# Substitutions in a minibinder against a GP-PDE domain-containing protein

The target is a GP-PDE domain-containing protein, possibly a single domain of it.

Target sequence: MTERIRHPYLDHPGPIAFAHRGGTANGLENTARQFRRAVEAGYRYIETDVHTTRDGRLVAFHDATLDRVTDGTGRIADLPWRDVARARVAGEEPVPLFEELLETFPEVRWNVDVKAEAALLPFLDLVGRTGSWDRICLGSFSEARVVRAQRLAGPRLATSYGTRGC

Starting binder sequence: MSKKFEAIVELDEDGNVIKVKLGYIINGKFKEEEMVHFKGASLEEVIEFFKKKLKKTKDKKLREAIKKLIKKLESLQ

In silico complex, binder last:
Amino acid sequence: MTERIRHPYLDHPGPIAFAHRGGTANGLENTARQFRRAVEAGYRYIETDVHTTRDGRLVAFHDATLDRVTDGTGRIADLPWRDVARARVAGEEPVPLFEELLETFPEVRWNVDVKAEAALLPFLDLVGRTGSWDRICLGSFSEARVVRAQRLAGPRLATSYGTRGC
Amino acid sequence: MSKKFEAIVELDEDGNVIKVKLGYIINGKFKEEEMVHFKGASLEEVIEFFKKKLKKTKDKKLREAIKKLIKKLESLQ
Repeated sequence: MTERIRHPYLDHPGPIAFAHRGGTANGLENTARQFRRAVEAGYRYIETDVHTTRDGRLVAFHDATLDRVTDGTGRIADLPWRDVARARVAGEEPVPLFEELLETFPEVRWNVDVKAEAALLPFLDLVGRTGSWDRICLGSFSEARVVRAQRLAGPRLATSYGTRGC
Repeated sequence: MSKKFEAIVELDEDGNVIKVKLGYIINGKFKEEEMVHFKGASLEEVIEFFKKKLKKTKDKKLREAIKKLIKKLESLQ
């Protein structure tokens, strides 16, 4: 049996420990503030979620709609980025662009739940354009989406299915 | 009104730690502030993770919760 080389995403001294949505203190899940707190606390793996706006911008956000955790309303997929950018998580923090999170937190390895089919191709394009394959594990509860992502990106993409994986 | 910072540990069928939730009990309800998901970590590795986290934690109530969590985890060894 040929020894398999582990994906670089998993190459970490010590346990792989994920900060879920960067932490949810004060309702501030999936914000740059919470991601920074997680990094300062020693996390090097963060779980987040992505959706795409109507005009194709990827944002870190769990729900399909803004309503639960922000002062905004509506489906992210139906809104242009300029409208999503006005919303404030817990009335305080902007909804982050995932591209900006990749740049802001270069030490972080991301487990990214792609929450909608429409976000898959924009997400893979972003990872390719930024050269971030070694820092990304794509997750989904949709097996079909995971298989499609694997076909599109090949072995350079780390993937997980459901709550188990990477 | 006093908040009580607590830890909830989730084990898999083999007794490995898979999740730890840290948060407060407020009005009888657990309000999660942080959840860590471990992949492929032994109990010893999870304990060491929280010992390192304790060193970086300044909040007194969170520090106390992490100390209590470490003792609980050590009792499982």

All structures and binding changes here are computed by a structure prediction model, and none is measured.

1. The first substitution is M35Y, in strand 3 of the binder. Met35 lies against target His20, and their backbones are hydrogen bonded. The variant scores far below the starting sequence, which remains the working design. The model cannot place it reliably, so its contacts are unknown. A rigid aromatic ring may fit poorly where flexible methionine can adapt to His20.

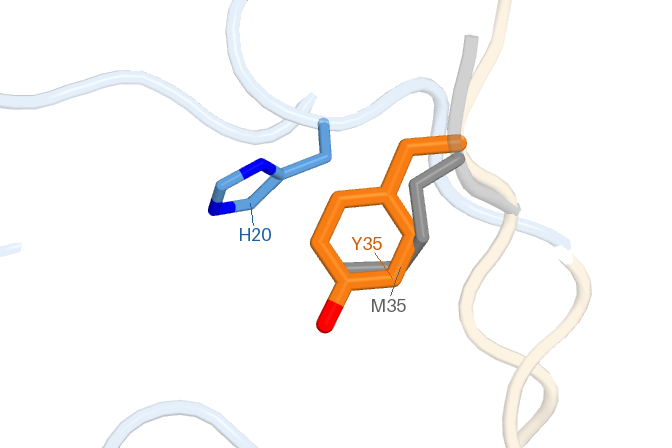
M35Y beside target His20, with the old side chain in gray, the new one in orange and target residues in blue. Throughout, dashed lines are the polar contacts of just the one model drawn; the description keeps to bonds found in a majority of the models.

2. E32D and E33R change neighboring positions in strand 3. The Glu32 backbone hydrogen bonds to target Thr24, while Glu33 pairs with the target backbone at Thr24 and Ala25 and rests on Ala25. By the model, this variant is far less likely to bind, and both substitutions are dropped. No dependable binding geometry emerges. The shorter side chain at 32, the charge reversal at 33 or both could be responsible.

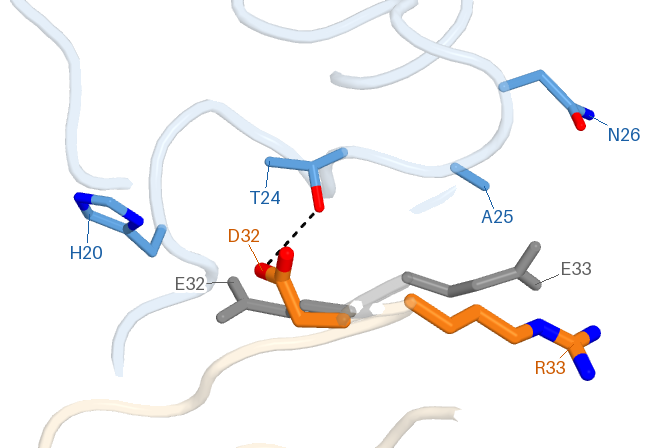
E32D and E33R with target His20, Thr24, Ala25 and Asn26.

3. K53Q replaces a helix 1 lysine that only grazes target Ala41 and Tyr43. The substitution is predicted to stabilize the complex greatly and enters the working design. Gln53 settles against Ala41 and hydrogen bonds to Tyr43. Elsewhere, binder Glu34 loses its hydrogen bond to Tyr43, and binder Glu45 loses its packing against target Pro15. A neutral amide, able to donate and accept hydrogen bonds, probably suits this partly nonpolar patch better than a charged amine.

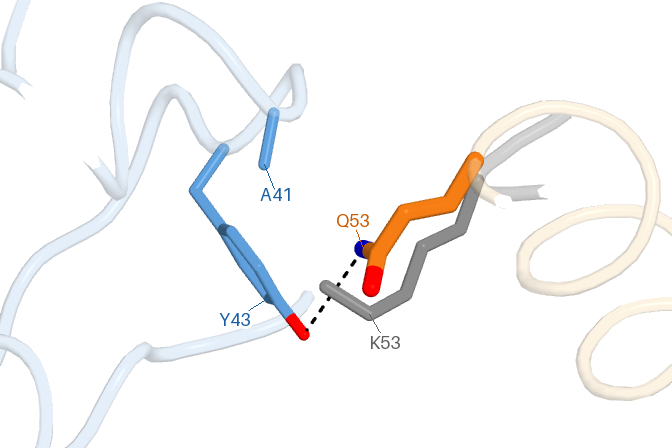
K53Q with target Ala41 and Tyr43.

4. This round combines M35E with K39I. Met35 contacts target His20. Lys39, in the loop after strand 3, lies against target Leu10 and Ile16 and hydrogen bonds to the backbones of Ile16 and Cys166. The variant scores about level with the working design and is not kept. Glu35 preserves the His20 contacts, while Ile39 retains those to Ile16 and trades Leu10 and Cys166 for target Phe18. Both substitutions may be tolerated, or their effects may cancel.

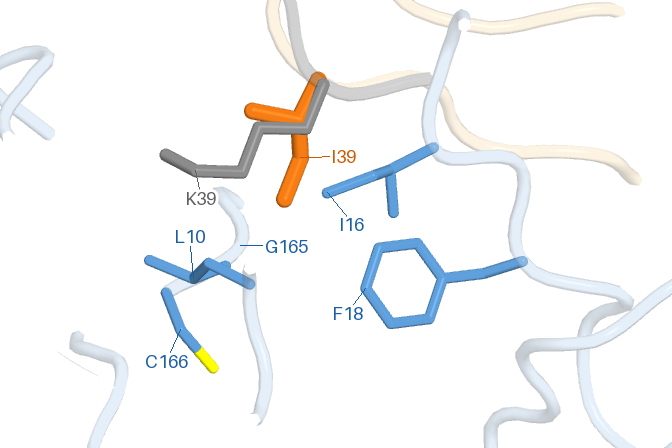
K39I among target Leu10, Ile16, Phe18, Gly165 and Cys166.

5. M35T and K39F alter the same positions, Met35 at target His20 and Lys39 at target Leu10, Ile16 and Cys166. Together they are predicted to destabilize the complex, so neither is carried forward. Thr35 keeps the His20 contacts, and Phe39 meets target Leu10, Ile16 and Gly165 but lacks the Cys166 bond. Binder His37 and Glu45 gain packing against target His20 and Pro15, respectively. These contacts do not readily explain the decline.

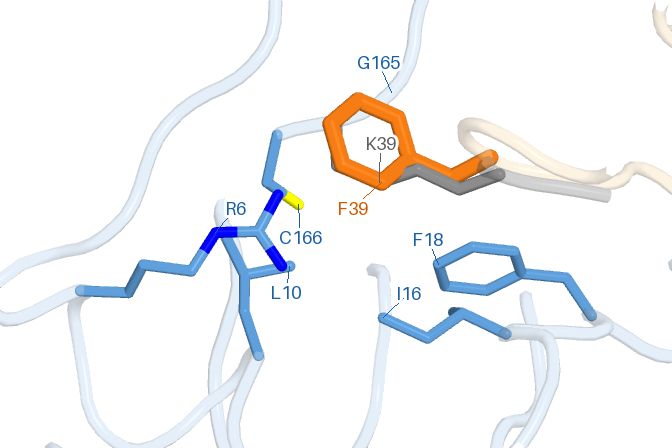
K39F with target Arg6, Leu10, Ile16, Phe18, Gly165 and Cys166.

6. F38Y adds a hydroxyl to the strand 3 ring that rests on target Ala17. The variant falls far below the working design and is set aside. The model finds no convincing placement for it. Plausibly the ring occupies a snug, nonpolar space where a hydroxyl has neither room nor a hydrogen bond partner.

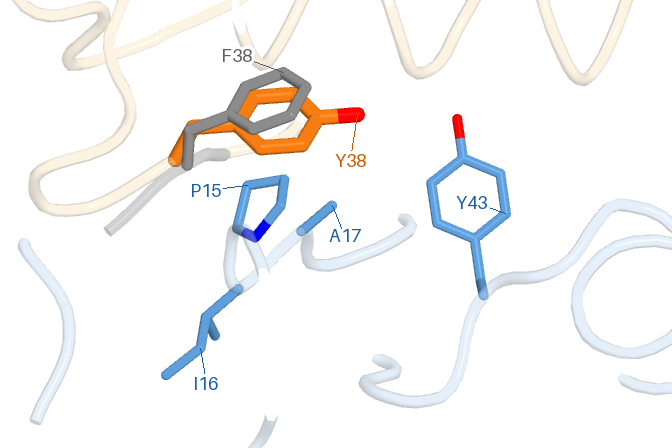
F38Y laid onto the earlier design's pose, with target Pro15, Ile16, Ala17 and Tyr43.

7. H37D and K39D put acidic side chains in strand 3 and the following loop. His37 lies against target Phe18 and pairs with its backbone, and Lys39 contacts target Leu10, Ile16 and Cys166. The model makes binding much less likely, and the working design stands. The docking is too uncertain to read, but short, charged side chains are probably costly to strip of water beside so hydrophobic a surface. Their separate effects are unknown.

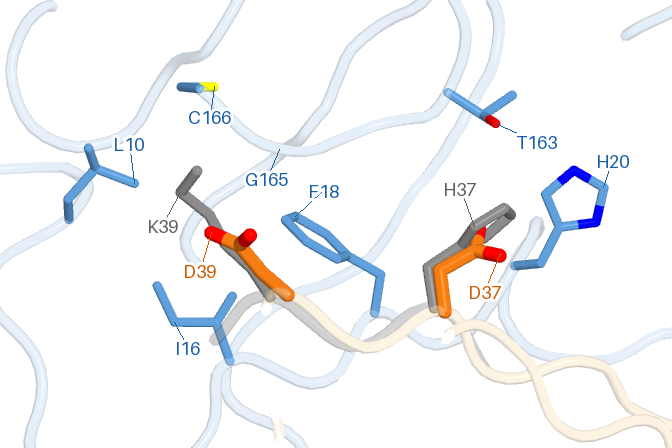
H37D and K39D with nearby target residues, including Leu10, Ile16, Phe18 and Cys166.

8. A41R changes the binder's own Ala41, a loop residue in marginal contact with target Pro15. It is predicted to destabilize the complex severely and is discarded. The variant has no trustworthy position on the target. Arginine may be too bulky or too polar for the space near Pro15, or it may disturb the binder's loop.

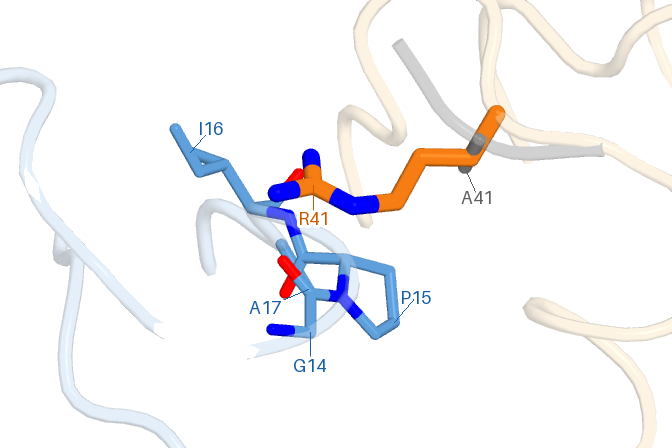
Binder substitution A41R laid onto the earlier design's pose, with target Gly14, Pro15, Ile16 and Ala17.

9. K39L and T57V are both loop substitutions. Lys39 contacts target Leu10, Ile16 and Cys166, whereas Thr57 has no consistent partner on the target. The variant scores above the working design and replaces it. Leu39 keeps the backbone bond to Ile16 and nestles against target Ile16 and Phe18. Val57 reaches target Ala41, whose backbone now also accepts a hydrogen bond from binder Gln53. Better nonpolar matching at either site could account for the gain, and neither substitution is tested alone.

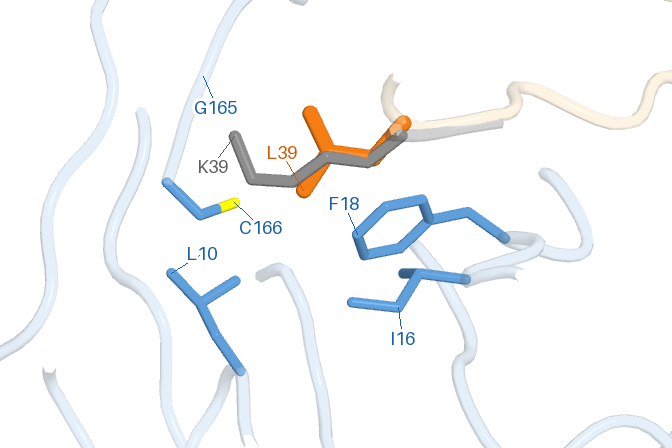
K39L among target Leu10, Ile16, Phe18, Gly165 and Cys166.

10. K68Q lies in helix 2, where Lys68 makes no lasting contact with the target. By the model, the variant is about as likely to bind as the working design, which is retained. Gln68 also stays clear of the target, which probably explains why removing the charge matters so little.

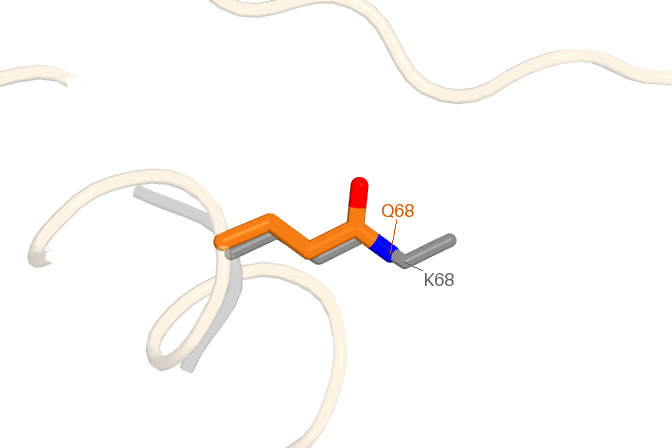
K68Q, with no target residue close enough to be drawn.

11. This round pairs L22R in strand 2 with E33D in strand 3. Leu22 has no regular target contact, and Glu33 pairs with the backbone of target Thr24 and Ala25. The pair is predicted to stabilize the complex, and both join the working design. Arg22 remains off the interface and Asp33 repeats the glutamate's contacts, but binder Glu34 now hydrogen bonds to target Tyr43 and leans against it. The benefit may be indirect, through a small adjustment of strand 3.

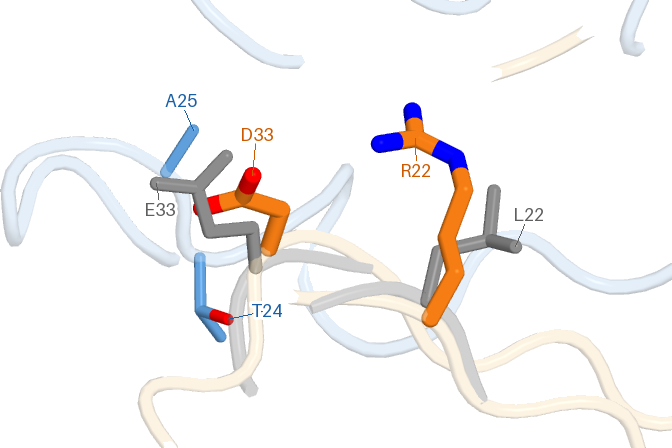
L22R and E33D, shown with target Thr24 and Ala25.

12. D33E restores glutamate opposite target Thr24 and Ala25, and E45D shortens a helix 1 residue that brushes target Pro15. Predicted stability is essentially unchanged, so the working design keeps Asp33 and Glu45. Contacts at both positions stay the same. Either acid seems acceptable at 33, where the hydrogen bonds come from the backbone. This hints that L22R contributes in round 11, although E45D clouds the comparison.

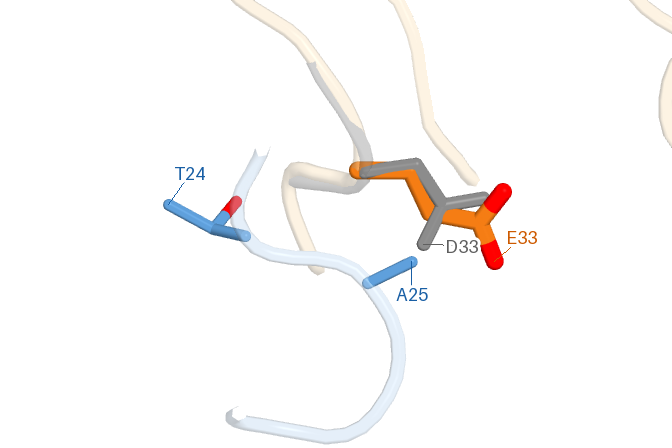
D33E beside target Thr24 and Ala25.

13. E45Y and K56G both fall in helix 1. Glu45 lightly contacts target Pro15, and Lys56 skims target Glu40, Ala41 and Gly42. The variant scores below the working design and is dropped. Tyr45 and binder Ala41 now press against Pro15, but binder Phe49 loses that contact and Gly56 has no target partner. Also lost are the packing of binder Glu34 against target Tyr43 and the bond from Gln53 to target Ala41. Glycine may loosen the helix, or tyrosine may displace Phe49.

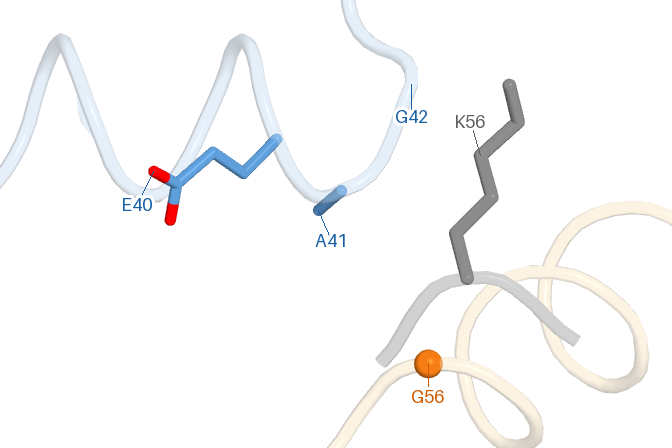
K56G with target Glu40, Ala41 and Gly42.

14. F50Y adds a hydroxyl to a helix 1 ring that only just reaches target Tyr43. The variant scores on a par with the working design and is not adopted. Tyr50 makes the same glancing contact. Unlike position 38, this more peripheral site appears to have room for a hydroxyl.

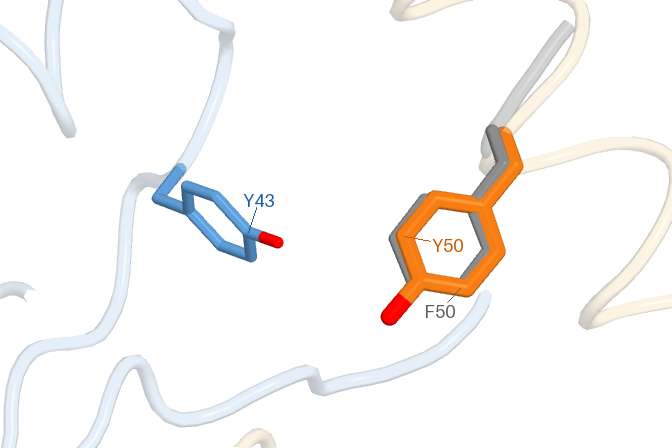
F50Y near target Tyr43.

15. E32D is combined here with Q53R. The Glu32 backbone bonds to target Thr24, and Gln53 both touches and hydrogen bonds to target Ala41 and Tyr43. The variant is less likely to bind, by the model, and is not kept. Asp32 adds a hydrogen bond to Thr24. Arg53 still lies against Ala41 and Tyr43 but bonds to neither, and binder Glu34 no longer packs with Tyr43. Losing the amide's bonds is a plausible cause, consistent with round 3, though E32D may contribute.

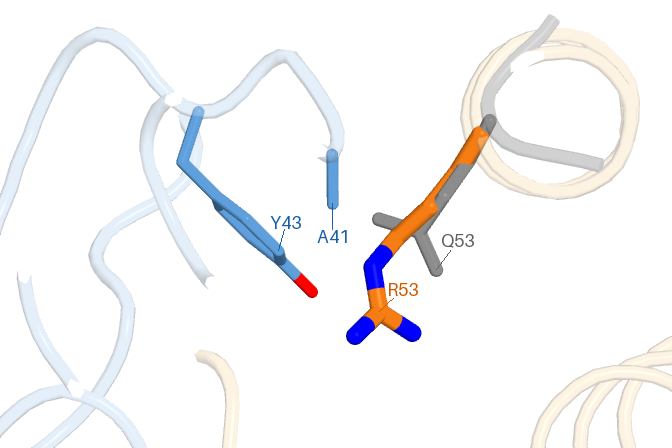
Q53R with target Ala41 and Tyr43.

The best design of the series is the working design from round 11. It carries L22R, E33D, K39L, Q53 from K53Q, and T57V, scores far above the start, and has a confidently predicted interface.

Final binder sequence: MSKKFEAIVELDEDGNVIKVKRGYIINGKFKEDEMVHFLGASLEEVIEFFKKQLKKVKDKKLREAIKKLIKKLESLQ

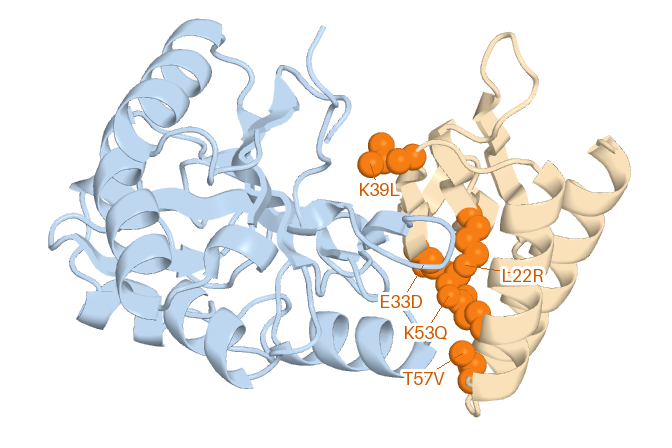
The whole final complex, with the target in pale blue, the binder in pale orange and side chains that differ from the start as orange spheres.

The predictions favor a binder whose residues 32 to 39 run along the target, hydrogen bonding through the backbone to target Ile16, Phe18, His20, Thr24 and Ala25. Binder Val36, Phe38 and Phe49 supply nonpolar cover for target Ala17 and its surroundings. Histidine at 37 and leucine at 39 suit target Phe18, a flexible, unbranched side chain suits 35, and either acid serves at 33. Around target Ala41 and Tyr43, the clearest preference is glutamine at 53, accompanied in the best design by binder Glu34 and Val57.

The model disfavors tyrosine at binder positions 35 and 38 and arginine at binder position 41, each tested alone. It also disfavors the pairs E32D with E33R, M35T with K39F, H37D with K39D, E45Y with K56G, and E32D with Q53R, although the cost cannot be assigned to one member of any pair.